# Changing a minibinder against Pab acetyltransferase, step by step

The surface of Pab acetyltransferase covered by this binder ran from strands rich in lysine and arginine, through loops bearing tyrosine and tryptophan, to neighbouring helices. It mixed charged groups with aromatic rings and small aliphatic patches.

Target sequence: MCSGLLSATVTTVASERGAGPLVRPATRKDLLGVVEIERQSFPQPWPRSAFERFLDAPAFLVAVEQTSPAARPVIGYVVADAIPNDGRPLGHVKDIAVHPDRRNGGVGRLLLQRAILALGASAIATIKLEVRESNAAARHLYRSEGFVHRRTIPGYYNDGETALVMVRSP

Starting minibinder, 71 residues: MTALERFKQAMAEAVEENGDDPDLVEEYTELVLALAEEGGIDLEIAQALVEDSESFQEVMQALYDHALFPH

The two are predicted to dock like this:
């Protein structure tokens, strides 16, 4: 069992039938569901091979539905990794998405909170991300989780949209 | 100043601010430019990523991610 609030194994999953979503490390079997959500979420979705590269990352997590005894579909994911930075690793949230039918129900916040905890369990306390200036919902979520604007990069995205770089420090 | 001159100044400032060996400024600059060119990254974007970053490793990862994992 991982120390602190995060665990590599959620031993209570079967005993909590009908509970809210379970967040756990992604496995290769999850990638079909991850890619389907990705395609519904972004105009330039990542290919499967990009997700495969992160399966061993500190915080590639999936949220799975637990309302059905027979099926546990992936309903969201977060991809976060670390840059070594000469022994002061920097966390980077590279992707986060929730199935369209479950958006605005707290799954994105749960995934982000659990990614922060997973990175912290790996001694990664400072975390950065980029977000489209137009994405007010994501910006609000990140601010509420302690991310602070650090820099604005005009033209960052392929369609010319501005990115905001946001950083969370301990 | 030209875009290239502004970029080189940003690299020199980043090396100093990060506590890297100042003798590495030219080598680091060449590596960042090569990666930005290979990834089709505009020089102004590359400069902004240099200015945003706190290490050479972060700069290189940011360029790599920008080229390969856009949203």

All structures and outcomes here were computed from models of the interface, and none was measured. Each step changed the parent sequence, meaning the best binder design up to that point, and was compared with it.

## Step 1: Ile45→Val and Pro70→Gly

Together, Ile45→Val and Pro70→Gly were predicted to be neutral. In the binder's third helix, Ile45 had rested against the target's Gly155, while the shorter valine met the adjacent Tyr156. Pro70, in the binder's tail, had only grazed the target, as did glycine. Binder Asp65 also gained packing against target His92, but the parent sequence was retained.

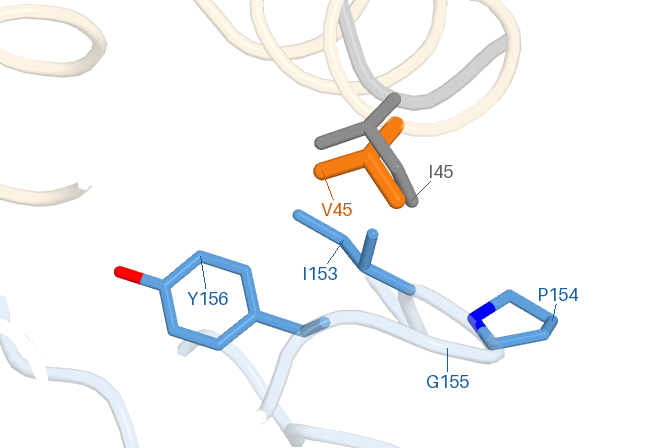
Ile45→Val near target Gly155 and Tyr156, with the old side chain gray, the new one orange and target residues blue. Each close-up shows one of several predicted models, with close polar atoms joined by dashes; a bond that most other predictions lack is treated as absent in the text.

## Step 2: Ala48→Phe and Gln57→Asn

With Ala48→Phe and Gln57→Asn, computed binding went down sharply. The binder's Ala48 had sat against target Ile153, while its Gln57 only brushed target Ile83, Pro84 and Asp86. The variant could not be placed reliably. A phenyl ring may have been too bulky for the space beside Ile153, although neither change was tested alone.

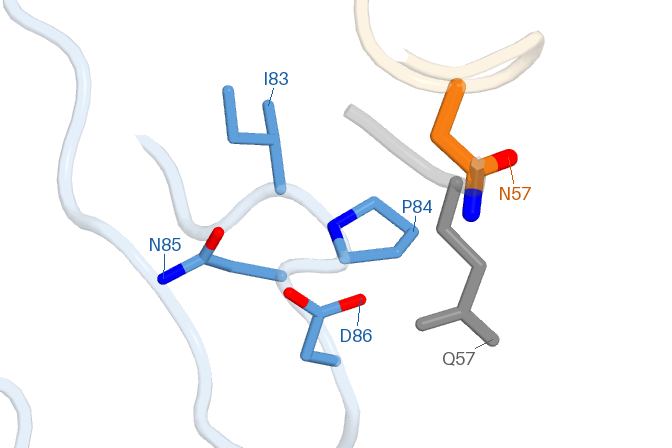
Gln57→Asn beside target Ile83, Pro84, Asn85 and Asp86.

## Step 3: Glu58→Leu and His71→Gln

The pair Glu58→Leu and His71→Gln was predicted to be strongly deleterious. Binder Glu58 had formed salt bridges with target Lys128 and Arg150, which leucine cannot make. The binder's terminal His71 had hydrogen-bonded to target Glu38 and Trp46 and lain against Phe42, Trp46 and Asp95. No dependable complex emerged, and either loss could have been responsible.

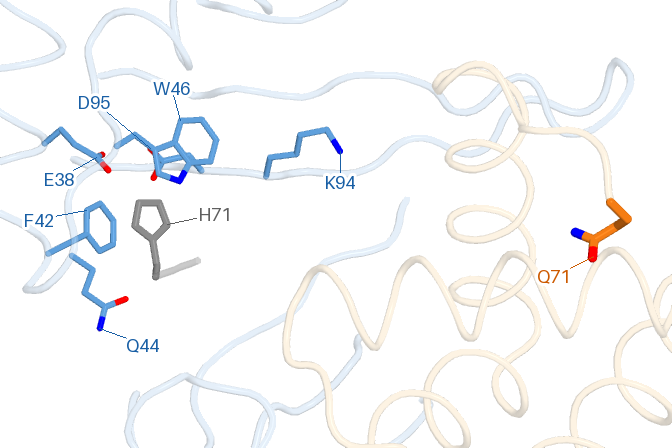
His71→Gln, overlaid on the parent's pose, among target Glu38, Phe42, Trp46 and Asp95.

## Step 4: Ala48→Ser and Ser55→Gly

The design carrying Ala48→Ser and Ser55→Gly was expected to be a much weaker binder, and its position on the target was uncertain. Serine at 48 would put a hydroxyl against the target's nonpolar Ile153. Glycine at 55 might loosen the binder loop that had hydrogen-bonded to target Asn85. Both explanations remained plausible.

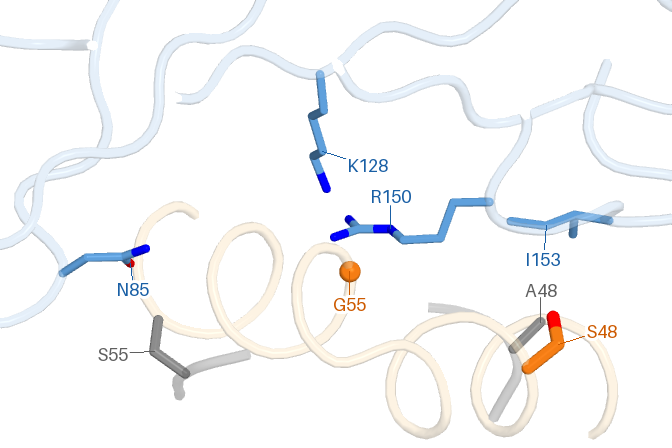
Ser55→Gly and Ala48→Ser, overlaid on the parent's pose, with target Asn85 and Ile153.

## Step 5: Leu49→Met and Pro70→Ser

Leu49→Met with Pro70→Ser sent computed binding far down and left no trustworthy bound model. Binder Leu49 had only skimmed target Ile153 and Tyr156, and binder Pro70 had been equally peripheral. These contacts did not explain so large a loss, though an effect on the binder's own shape was possible.

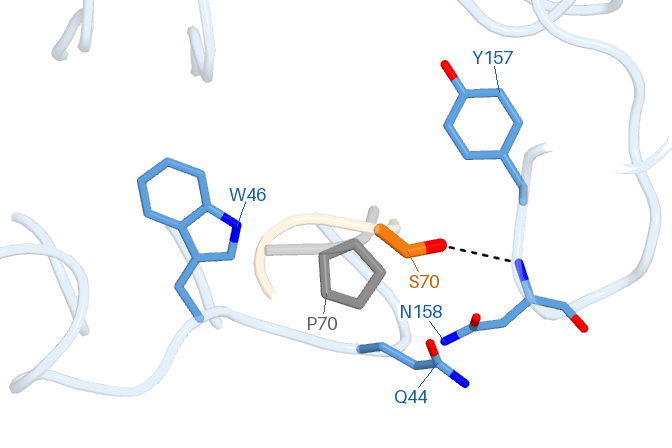
Pro70→Ser near target Gln44, Trp46, Tyr157 and Asn158.

## Step 6: His71→Ile

On its own, His71→Ile was predicted to be highly deleterious. The variant had no reliable placement, so only the old contacts offered clues. Histidine had combined hydrogen bonds to target Glu38 and Trp46 with packing against the target's aromatic rings. Isoleucine has neither a flat ring nor polar side-chain atoms, and this site probably needed one or both.

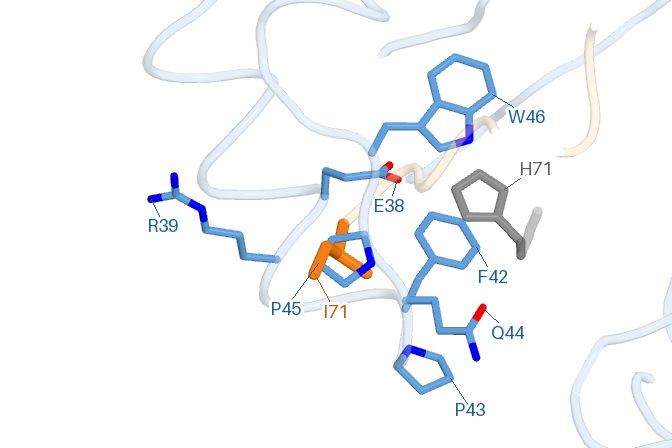
His71→Ile, overlaid on the parent's pose, beside target Glu38, Phe42 and Trp46.

## Step 7: Leu49→Glu and Glu58→Ala

After Leu49→Glu and Glu58→Ala, computed binding fell steeply, with no convincing bound arrangement. Alanine at binder position 58 could not keep the salt bridges to target Lys128 and Arg150, and offered less surface to Ile83 and Leu90. The other change brought a charge near the target's hydrophobic Ile153, which may also have been costly.

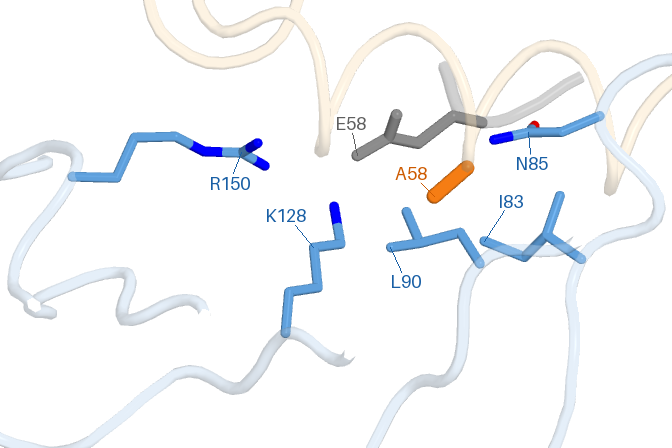
Glu58→Ala, overlaid on the parent's pose, with target Ile83, Leu90, Lys128 and Arg150.

## Step 8: Phe69→Leu

The single change Phe69→Leu was expected to give a far weaker binder. Phe69 had covered a hydrophobic patch formed by the target's Trp46, Ala50 and Phe54, whereas the leucine variant could not be positioned with confidence. Since leucine is also nonpolar, the size or flat face of the aromatic ring seemed to matter.

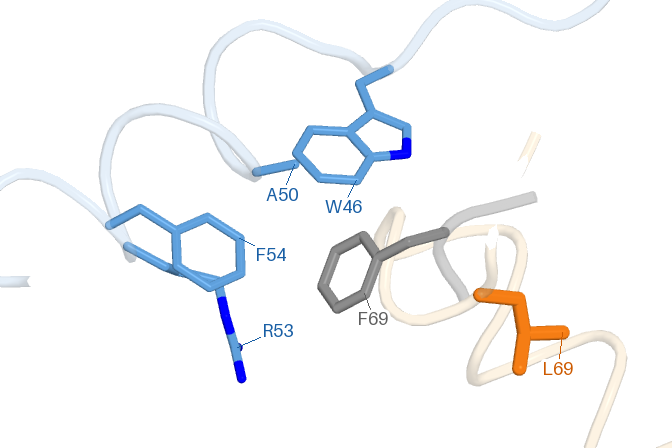
Phe69→Leu beside target Trp46, Ala50, Arg53 and Phe54.

## Step 9: Phe69→Val and Pro70→Met

Combining Phe69→Val with Pro70→Met was predicted to be severely deleterious, and the binding geometry was unresolved. Valine would reach even less of the target's Trp46 and Phe54 patch than leucine. That fitted a need for a ring at binder position 69, although removing the rigid proline next to it may have contributed.

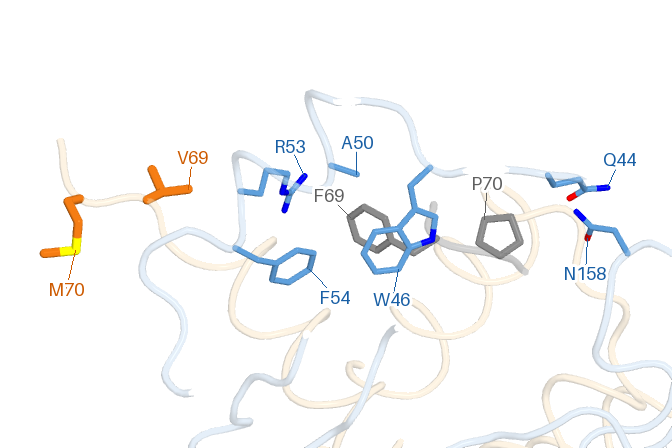
Phe69→Val and Pro70→Met, overlaid on the parent's pose, near target Gln44, Trp46 and Phe54.

## Step 10: Ile45→Val and Phe69→Tyr

With Ile45→Val and Phe69→Tyr, computed binding went up, and both changes entered the parent sequence. Binder residue 45 again shifted its contact from target Gly155 to Tyr156. Tyrosine preserved the ring at 69, yet in this model it only grazed target Trp46, and binder His71 lost a backbone hydrogen bond to target Arg132.

The contacts therefore did not account for the gain. Valine had been part of a neutral pair in step 1, which hinted at the tyrosine, but neither change was isolated.

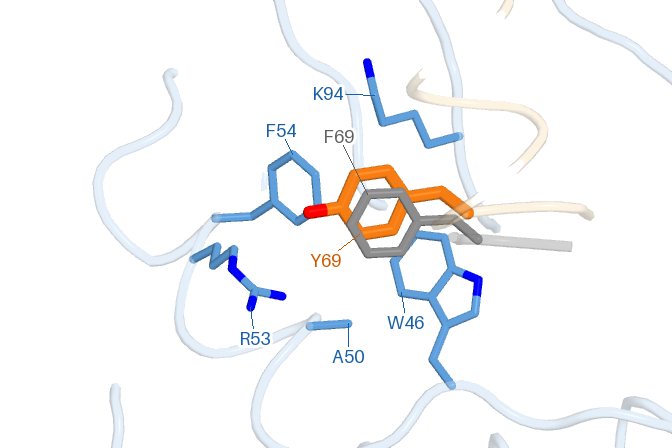
Phe69→Tyr with target Trp46, Ala50, Arg53 and Phe54.

## Step 11: Leu68→Asn

Leu68→Asn was predicted to be beneficial and was carried forward. At the end of the binder's fourth helix, leucine had made only glancing contact with target Trp46, and asparagine made no consistent contact at all. Nearby, however, binder Pro70 gained a backbone hydrogen bond to Trp46. Asparagine often suits helix ends, so it may have helped indirectly by letting the tail settle.

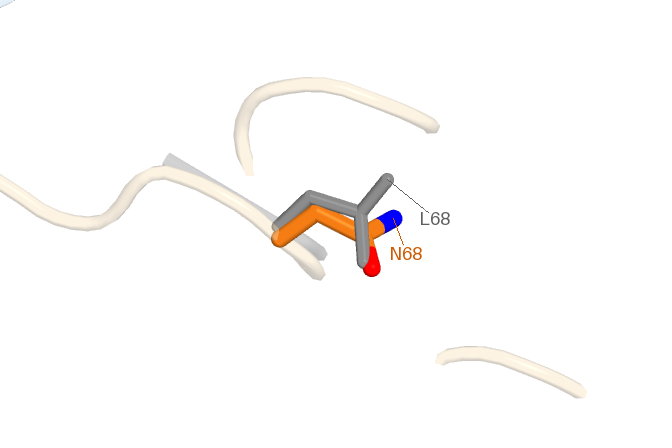
Leu68→Asn, with no target residue close enough to be drawn.

## Step 12: Gln57→Glu

Gln57→Glu left computed binding about level, so the parent sequence stood. In the binder's fourth helix, glutamine had leaned on target Pro84 and hydrogen-bonded to the backbone of Asp86. Glutamate, which has nearly the same shape, kept both contacts and added a bond to the backbone of target Asn85. That extra bond brought no clear predicted advantage.

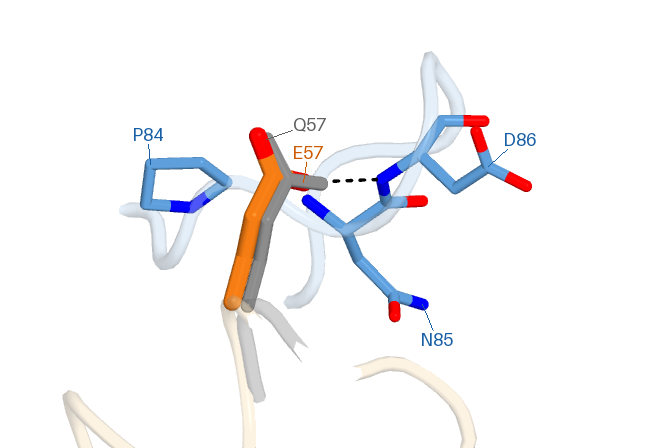
Gln57→Glu beside target Pro84, Asn85 and Asp86.

## Step 13: Leu49→Ala and Glu58→Leu

The variant with Leu49→Ala and Glu58→Leu was expected to be a much weaker binder and yielded no credible complex. Binder Glu58 had touched target Leu90 and paired with Lys128, and leucine could not replace that charge. Every removal of this glutamate had now fared badly, but always beside another change, here the trimming of the binder's lightly contacting Leu49.

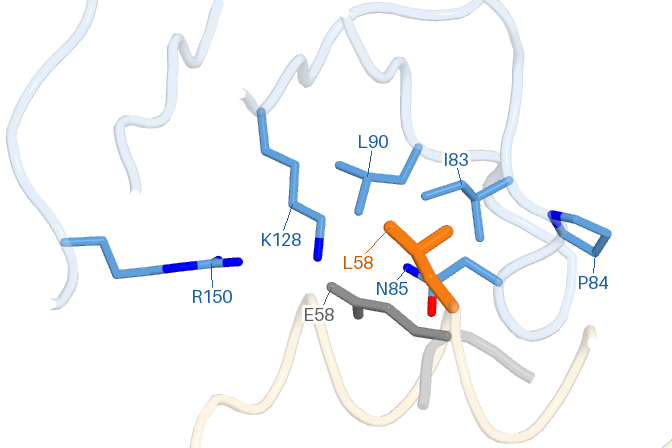
Glu58→Leu, overlaid on the parent's pose, near target Ile83, Leu90 and Lys128.

## Step 14: His66→Phe and His71→Lys

Making His66→Phe and His71→Lys drove computed binding down a long way. Binder Phe66 still lay against target Tyr156 but lacked histidine's hydrogen bond to its backbone. Binder Lys71 rested on target Tyr157, giving up the bonds to Glu38 and Trp46 and the surrounding packing.

Elsewhere, binder Val45 lost contact with target Tyr156, and binder Asp52 lost its salt bridge to target Arg150. The missing histidine hydrogen bonds were a likely cause, though the two changes could not be separated.

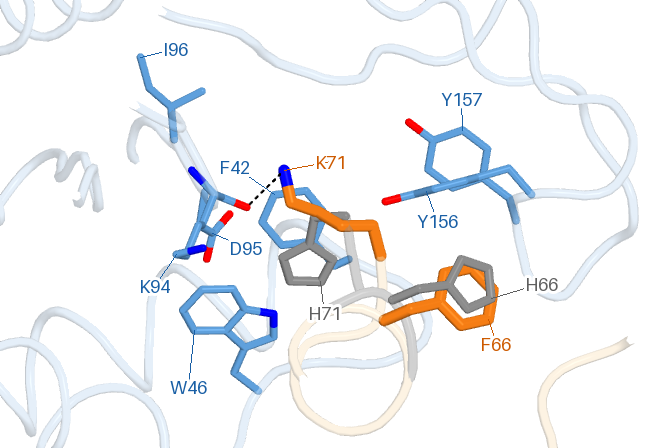
His71→Lys and His66→Phe with target Phe42, Trp46, Tyr156 and Tyr157.

## Step 15: Val45→Ile and Tyr69→Leu

Val45→Ile plus Tyr69→Leu was predicted to be very deleterious. In the current parent sequence, Val45 met target Tyr156, and Tyr69 now lay across target Trp46, Ala50 and Phe54. The variant had no dependable bound structure. As in step 8, leucine appeared to be a poor substitute for an aromatic ring.

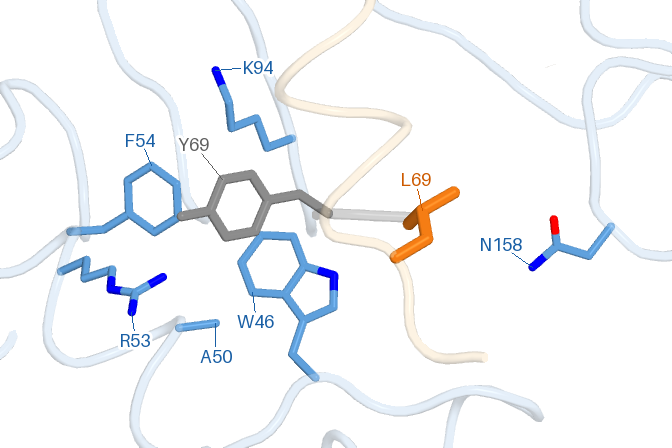
Tyr69→Leu, overlaid on the parent's pose, beside target Trp46, Ala50 and Phe54.

## Step 16: Gln57→Glu and Ala62→Arg

Gln57→Glu together with Ala62→Arg was expected to make a stronger binder, which became the parent sequence. In the binder's fourth helix, Ala62 had made no lasting target contact. Arginine reached across to target Ile83 and formed a salt bridge with Glu130, despite approaching the positive Lys128. Binder Glu57 kept the contacts with target Pro84 and the Asp86 backbone, though close to Asp86's negative charge.

Among other shifts, binder Asp52 gained a backbone hydrogen bond to target Lys128 and lost its salt bridge to Arg150, while binder Glu58 left target Ile83. Because Gln57→Glu alone had been neutral on the same parent, arginine probably supplied the gain, alone or in concert with it.

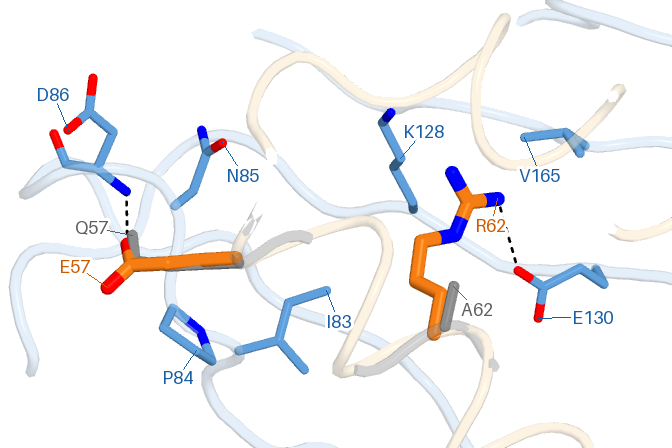
Gln57→Glu and Ala62→Arg with target Ile83, Pro84, Asp86, Lys128 and Glu130.

## Step 17: Ala48→Gln and Glu54→Val

With Ala48→Gln and Glu54→Val, computed binding went down, and neither was kept. Binder Gln48 stayed against target Ile153 and added a hydrogen bond to Arg151, so a longer side chain could fit there. Valine, however, lost the hydrogen bond from binder Glu54 to target Asn85.

The binder's Ser55, Glu57 and Gln61 also lost contacts along the target's Pro84 to Asp86 loop. Loosening there may have outweighed gains elsewhere, including a salt bridge from binder Glu51 to target Arg151.

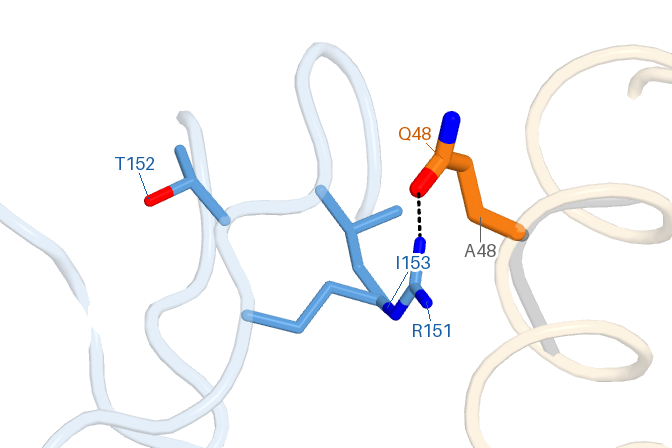
Ala48→Gln beside target Arg151, Thr152 and Ile153.

## The resulting design

The best design came from step 16 and carried Ile45→Val, Gln57→Glu, Ala62→Arg, Leu68→Asn and Phe69→Tyr. It was expected to be a far stronger binder than the starting design, and its interface was modelled with confidence.

Final sequence: MTALERFKQAMAEAVEENGDDPDLVEEYTELVLALAEEGGIDLEVAQALVEDSESFEEVMQRLYDHANYPH

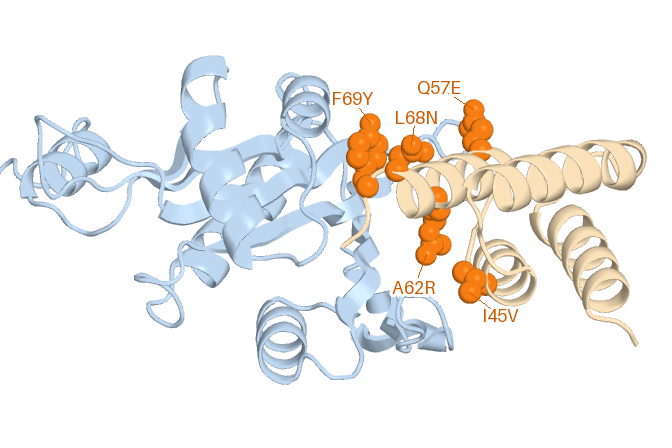
The whole final complex, with the target pale blue, the binder pale orange and side chains that differ from the start as orange spheres.

## What this target wanted from a binder

In the binder's tail, the predictions favored rings. Position 69 needed an aromatic side chain over target Trp46, Ala50 and Phe54, where the final tyrosine also hydrogen-bonded to Arg53. Position 71 suited histidine, which combined packing with hydrogen bonds to target Glu38 and Trp46. Just before the tail, asparagine was preferred to leucine at 68.

Across the target's strands, the favored designs matched charges: binder Asp52 with target Lys128 and Arg151, binder Glu58 with Lys128, binder Asp65 with Lys94, and binder Arg62 with Glu130. They also kept compact nonpolar residues at 45 and 48 against target Ile153, histidine at 66 against target Tyr156, and polar residues at 54, 55 and 57 along the target's Asn85 loop. Most of these preferences rested on contacts or paired changes, so they were less certain.

The predictions most clearly disfavored aliphatic replacements at binder positions 69 and 71. Paired changes also argued against removing the binder's Glu58, replacing its Leu49, or stripping the polar side chains from positions 54 and 55.